# Nanobody replacements against a polymerase nucleotidyl transferase domain

The target is a polymerase nucleotidyl transferase domain-containing protein from Alphaproteobacteria: MTSRLAPVLDELRRAAPDLQRRGIVHAGVFGSVARGDERPDSDIDIVIEYDVERIGDILDLVTVADAIGGMVRRRLPGSRVDVADACMLRPPVRAAVQRDAVYAF

Starting nanobody (numbered sequentially, like the target): EVQLVESGGGLVQPGGSLRLSCVGSGRIDNMLMMGWYRQAPGQEPEFLARIINTGSTRYADSVKGRFTISRDLAKSTVYLQMDYLKPEDTAVYYCNAKSRLDRDPAWGQGTQVTVSS

Predicted starting complex, target first:
Amino acid sequence: MTSRLAPVLDELRRAAPDLQRRGIVHAGVFGSVARGDERPDSDIDIVIEYDVERIGDILDLVTVADAIGGMVRRRLPGSRVDVADACMLRPPVRAAVQRDAVYAF
Amino acid sequence: EVQLVESGGGLVQPGGSLRLSCVGSGRIDNMLMMGWYRQAPGQEPEFLARIINTGSTRYADSVKGRFTISRDLAKSTVYLQMDYLKPEDTAVYYCNAKSRLDRDPAWGQGTQVTVSS
Repeated sequence: MTSRLAPVLDELRRAAPDLQRRGIVHAGVFGSVARGDERPDSDIDIVIEYDVERIGDILDLVTVADAIGGMVRRRLPGSRVDVADACMLRPPVRAAVQRDAVYAF
Repeated sequence: EVQLVESGGGLVQPGGSLRLSCVGSGRIDNMLMMGWYRQAPGQEPEFLARIINTGSTRYADSVKGRFTISRDLAKSTVYLQMDYLKPEDTAVYYCNAKSRLDRDPAWGQGTQVTVSS
């Protein structure tokens, strides 16, 4: 089975200038995809860090999170994508991100 | 889930002023972002102003210099001060809030502002 890590990182890196313009400071993959032990039905777990000062309004914030999910699904159709806020992670999830996240930018 | 209630709308002459209030059902100091939108009949909602958790503000170009967003954390209230009102400002005004990236925004019911001579 081919890992989904590289395609997801490539997609995030390609989108980085647009995402950064829209307030995203860092984006990476964590969880089973980042560790290399994913199953075909595993979620793709993405973590983002954003600067809320650079975000224009509430609808812009909603749109950027949806766009990340959409671009990954266009590259890997049928994937379930979960986008997490680095600043709002529960302790076990935060530990997992700190331990195994692989950042595109 | 925070609940939001707007008030302060009404009929005003061109050139006049109004202050809208948006009262939250709980604490608002931990909201990621709160803001004001308006919607005229047959139009898409228009962003007006927002305030983030640090107190920093941003405005749409169409209202910059005339409208001021502010908050009173003790009263759990966000305000929109509107000066030099024009007939084009006639709309239903909504406040909203977003506490977390993974939660839908909360919206108030709206308050009507009518600017007419």

All structures and binding changes here are computed predictions, not laboratory measurements.

## Trial 1

With M34->T/N53->D/S99->A/L101->Y, predicted affinity is higher than for the starting nanobody, which has no reliable pose. In CDR3, Y101 now lies against target L89 and R90, plausibly offering their long side chains a broad ring. Binder T34 grazes target I58, while D53 and A99 find no lasting partner. No single replacement can be credited, but together they make the best design so far.

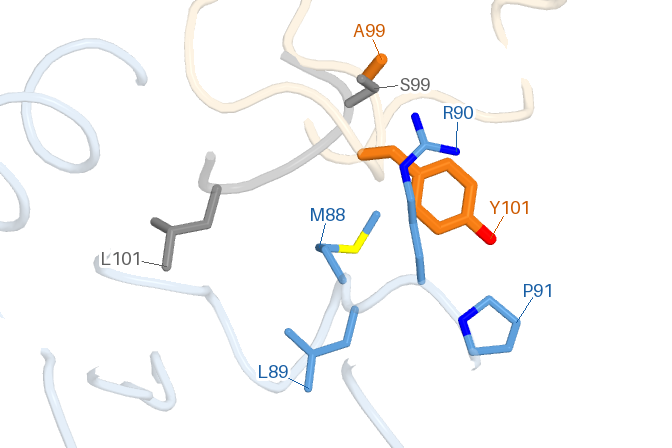
L101->Y and S99->A near target M88 to P91, with the old binder laid onto the new pose (old side chains gray, new ones orange, target residues blue). The close-ups each come from a single predicted structure, whose polar contacts are dashed; the text follows the consensus of the predictions, so the two can differ.

## Trial 2

R50->K/I52->V/R100->K/Y101->F is computed to be unfavorable. Conservative as these replacements look, the model can no longer place the binder reliably. In the best design so far, CDR2's R50 hydrogen-bonds to the backbone of target E53 and I55, and binder I52 rests on target V52 and E53. Lysine may not reproduce arginine's spread of hydrogen-bond donors, though any of the replacements could contribute.

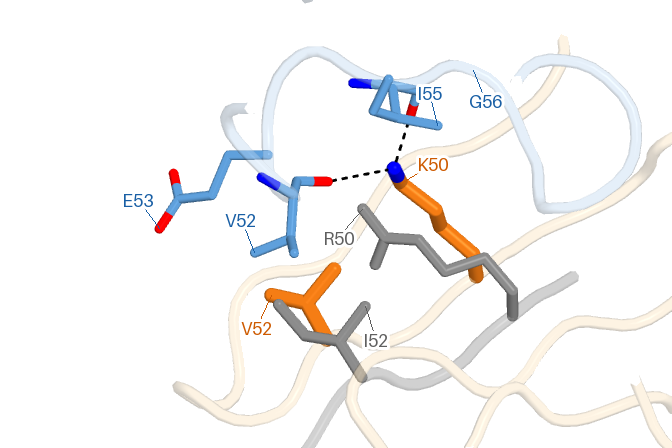
R50->K and I52->V beside target V52, E53, I55 and G56.

## Trial 3

M33->E/N96->R is predicted to be severely damaging, and no dependable pose remains. CDR1's M33 normally nestles against target I55, I58 and L61, while binder N96 brushes target I58 and L59. Both replacements bring charge to a hydrophobic surface, where shedding water is probably costly.

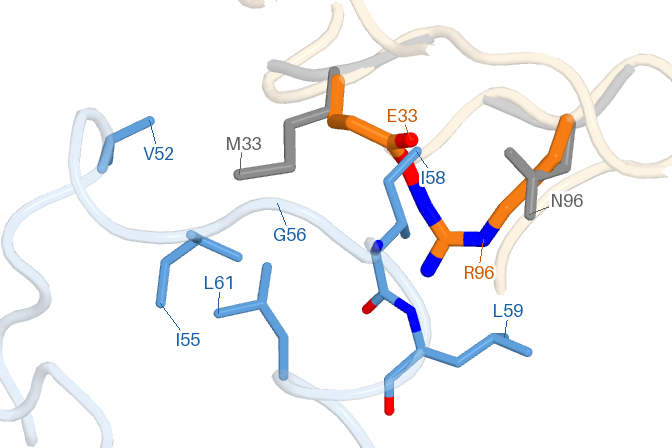
M33->E and N96->R laid onto the earlier pose, near target I55, I58, L59 and L61.

## Trial 4

The L32->G/R100->W variant is predicted to bind more weakly, with its placement uncertain. Glycine removes the CDR1 side chain that covers target V52 and M88, and may loosen the loop. Binder R100 has only marginal contact with target M88, so there is no evident pocket for a tryptophan to fill.

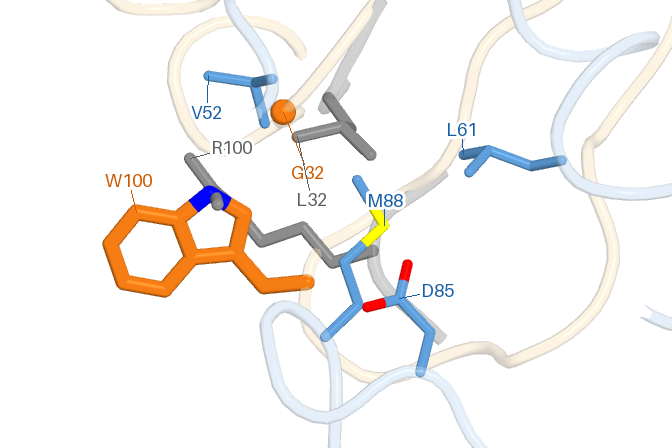
R100->W and L32->G with target V52, L61, D85 and M88.

## Trial 5

After R50->Y/Y101->Q, the modelled interface deteriorates sharply and loses its defined pose. Tyrosine is unlikely to replace binder R50's hydrogen bonds to the target backbone, and glutamine lacks the ring that binder Y101 sets against target L89 and R90. Either loss could matter.

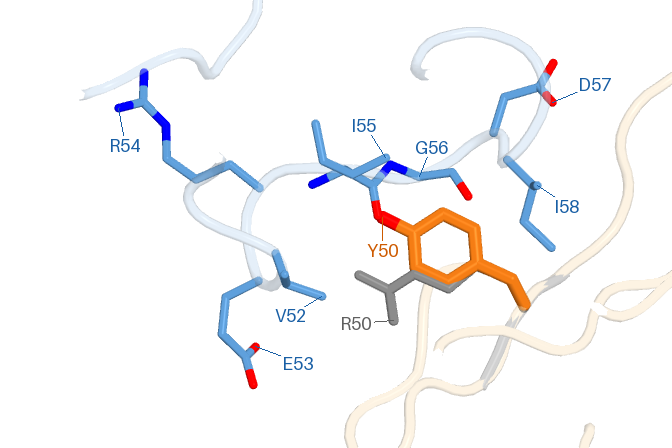
R50->Y laid onto the earlier pose, beside target V52 to I58.

## Trial 6

Predicted affinity is much lower with R50->N/R58->E/D102->N/R103->G, and the binding position is unresolved. The lost arginines all have partners: binder R50 and R58 bond to the backbone of target E53, and binder R103 forms a salt bridge with target D66. Removing so much positive charge probably suits this acidic surface poorly. Binder D102 has no persistent contact to lose.

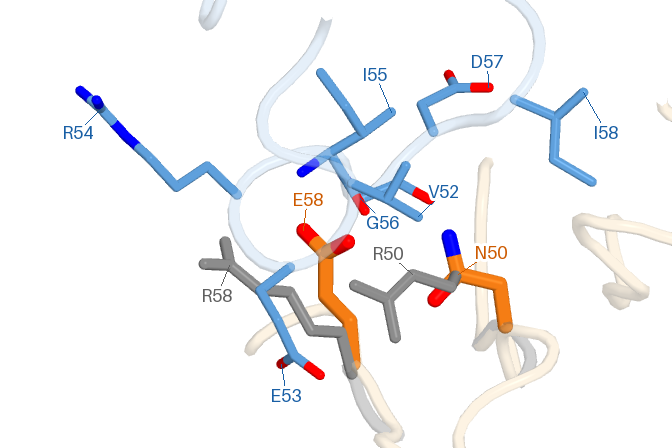
R50->N and R58->E laid onto the earlier pose, along target V52 to I58.

## Trial 7

K98->N/D102->A is computed to be strongly unfavorable, leaving no trustworthy pose. CDR3's K98 leans on target I58 and L61, presumably through its long hydrocarbon stem, which asparagine lacks. That seems the likelier cause, since binder D102 has no stable partner, although an effect on loop shape is possible.

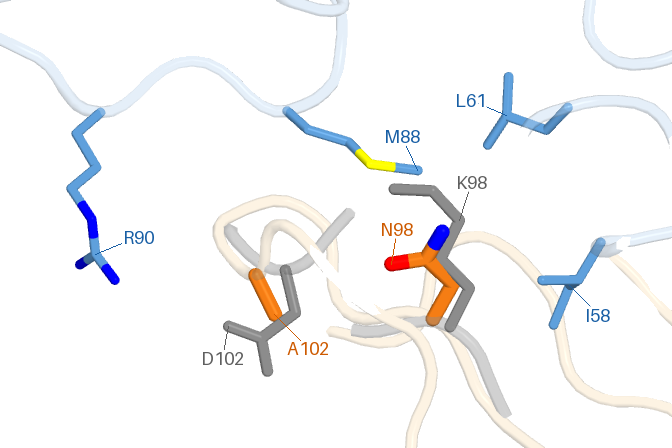
K98->N and D102->A near target I58, L61, M88 and R90.

## Trial 8

R50->T/N96->Y is predicted to bind far more weakly, again without a settled pose. Threonine is probably too short to reach the target backbone that binder R50 holds. Tyrosine may also crowd target I58 and L59, which the smaller binder N96 only skims.

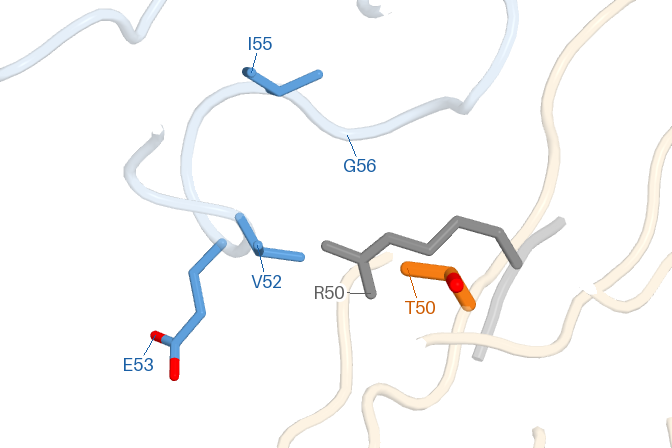
R50->T opposite target V52, E53, I55 and G56.

## Trial 9

With T54->S/D102->E, the modelled interface improves greatly, and this becomes the best design so far. In CDR2, T54 only brushes target E53, whereas S54 hydrogen-bonds to it. Dropping the methyl group may let the hydroxyl turn toward its partner. CDR3's E102 gains just a light touch on target M88, but its share cannot be separated.

Other contacts shift too. Binder L32 reaches target C87, binder M33 meets target D57, and binder R50 trades packing on target G56 for a backbone hydrogen bond. Binder F47 and R58 lose packing on target G56 and R54, respectively.

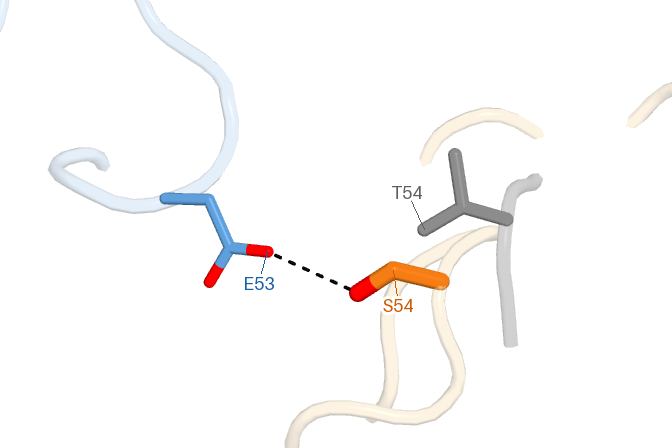
T54->S next to target E53.

## Trial 10

L32->Y/R58->V is predicted to be very damaging, and the pose becomes unreliable. Binder L32 now sits against target C87, where tyrosine may be too bulky. Valine at binder position 58 has no side-chain donor to keep arginine's hydrogen bond to the backbone of target E53.

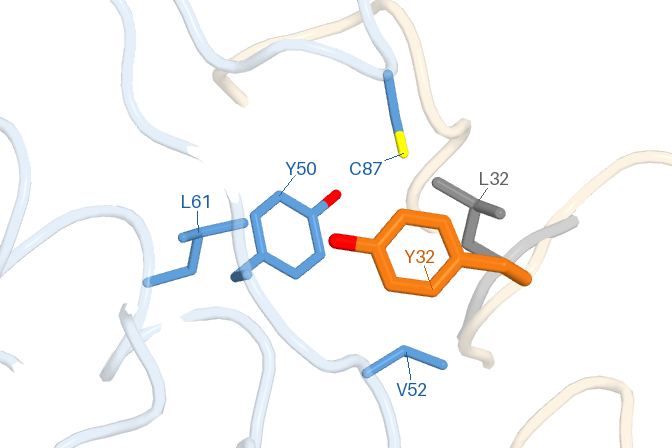
L32->Y laid onto the earlier pose, among target Y50, V52, L61 and C87.

## Trial 11

For N96->D/R103->P, predicted affinity is far lower. In the current pose, CDR3's R103 forms a salt bridge with target D82, hydrogen-bonds to the backbone of target V83 and lies against target M88. Proline keeps none of this.

Binder D96 still touches target I58, but binder K98 loses its salt bridge to target D85, and binder Y37 its bond to the backbone of target I58. Binder L32 slides from target C87 to Y50, V52 and M88. The new packing apparently cannot make up for the lost polar contacts.

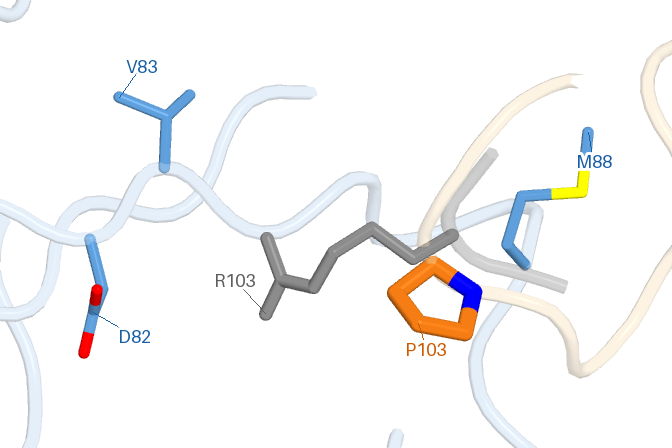
R103->P facing target D82, V83 and M88.

## Trial 12

The modelled interface deteriorates badly with M33->I/R50->M/S56->N/P105->V. Binder M50 only grazes the target loop that arginine hydrogen-bonds to at E53, I55 and G56, suggesting that length without donors is insufficient.

Binder I33 keeps target I58 but exchanges I55 and D57 for V52. In CDR3, V105 retains proline's contact with target I58 but loses V62. Binder N56 preserves the hydrogen bond to target E53 and binder R58 gains one to target G56, evidently without compensating.

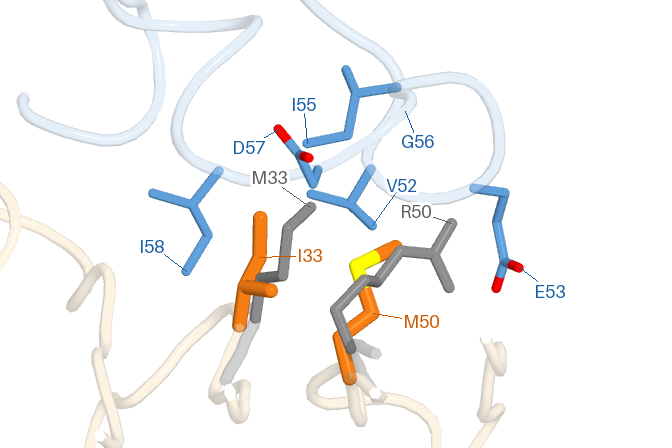
R50->M and M33->I beside target V52, E53 and I55 to I58.

## Trial 13

I52->V/P105->L is predicted to be advantageous and becomes the best design so far. Binder V52 stays on target V52 but leaves E53. Binder L105 touches the same target residues as proline, I58 and V62, so these contacts alone do not explain the gain. Leucine may simply fit that hydrophobic surface better.

Nearby, binder M33 moves from target D57 to V52, and binder R50 picks up target I58 while losing its bond to G56. Binder F47 replaces R58 against target G56. I52->V also appears in trial 2, so a setback for a group need not condemn each member.

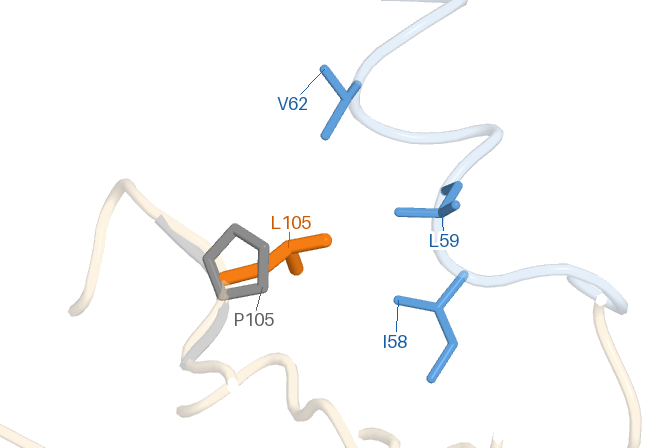
P105->L against target I58, L59 and V62.

## Trial 14

T34->L/D53->V/R100->L/L105->M is computed to be highly unfavorable, with no clear pose. Binder T34, D53 and R100 make only glancing contact with target I58, V52 and C87, respectively, so their contacts explain little. Hydrophobic replacements there might disturb the loops, or methionine might fit target I58 and V62 less well than binder L105.

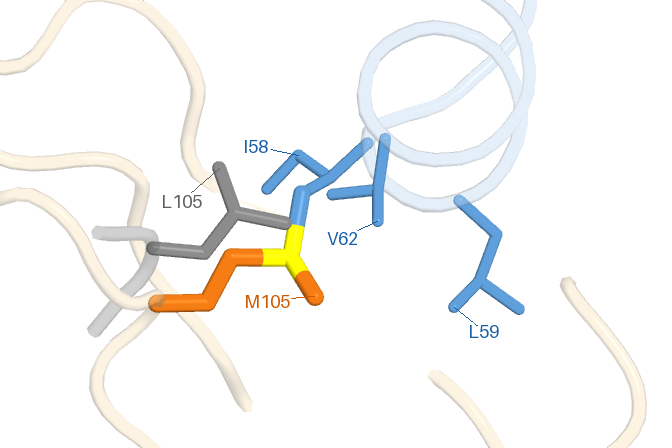
L105->M near target I58, L59 and V62.

## Trial 15

Predicted affinity is lower with M33->W/L105->F. Binder W33 hydrogen-bonds to the backbone of target G56 and packs along G56 to I58, but abandons methionine's contacts with V52 and I55. Binder F105 adds target L59 to I58 and V62.

Meanwhile, binder Y37 and R103 lose their bonds to the backbone of target L59 and V83, and binder R50 leaves target I58. The larger rings may gain local contacts by displacing the rest of the interface.

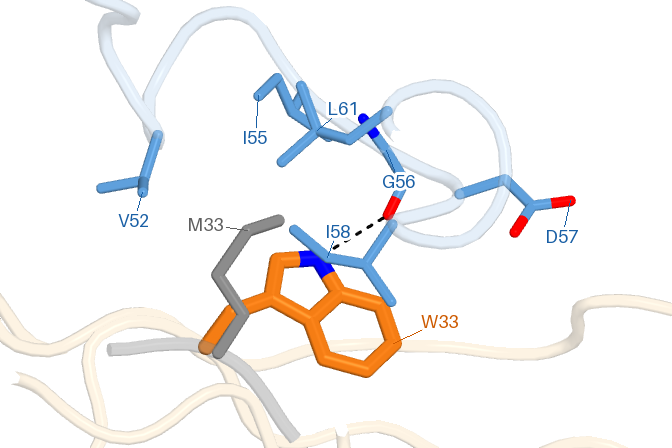
M33->W beside target V52, I55 to I58 and L61.

## Trial 16

L32->G/G35->K is predicted to bind much more weakly, and no convincing pose emerges. Glycine removes binder L32's packing on target C87. Binder G35 lies just within reach of target I58, where a long, charged lysine probably has little room.

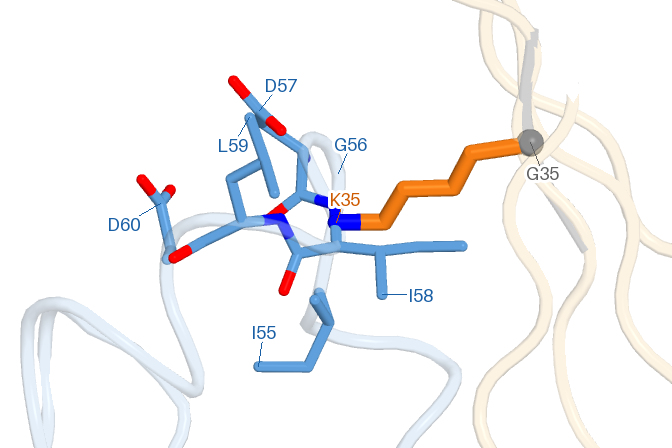
G35->K laid onto the earlier pose, near target I55 to D60.

## What the predictions favor

The best design overall comes from trial 13 and carries the replacements from trials 1, 9 and 13. It has a confidently modelled interface and much higher predicted affinity than the start.

Final sequence: EVQLVESGGGLVQPGGSLRLSCVGSGRIDNMLMTGWYRQAPGQEPEFLARIVDSGSTRYADSVKGRFTISRDLAKSTVYLQMDYLKPEDTAVYYCNAKARYERDLAWGQGTQVTVSS

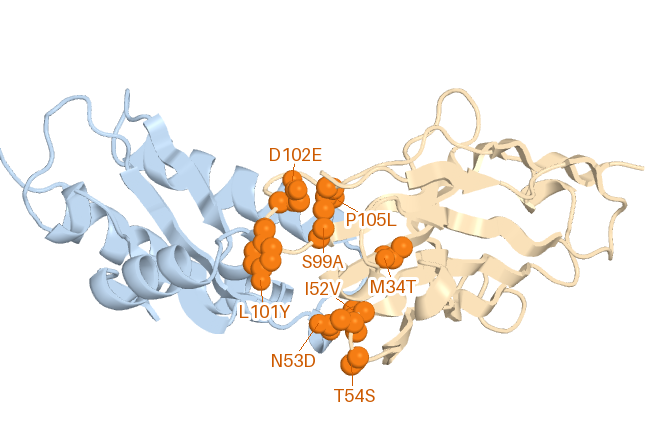
The final complex, with the target pale blue, the binder pale orange and side chains that differ from the start as orange spheres.

Replacements always come in groups, so these preferences are inferences.

Around target E53 to G56, the predictions favor hydrogen-bond donors: binder R50 and R58 for the backbone, and small hydroxyl residues, S54 and S56, for E53. Every variant replacing R50 is predicted to bind more weakly.

The hydrophobic patch spanning target V52, I55, I58, L59 and V62 favors medium-sized nonpolar partners, here binder M33, V52 and L105. Framework residues contribute too: F47 covers target G56 and D57, W107 covers L59, and Y37 hydrogen-bonds along D57 to L59.

Target D82 and D85 favor long, positive side chains, supplied by binder R103 and K98. Binder Y101 lays its ring over target L89 to P91 and makes a backbone hydrogen bond with C87, which binder L32 also contacts.

The predictions argue against removing those basic residues, adding charge at binder 33, 35 or 96, shrinking L32 to glycine, or putting bulky rings at 32, 33, 96 or 105.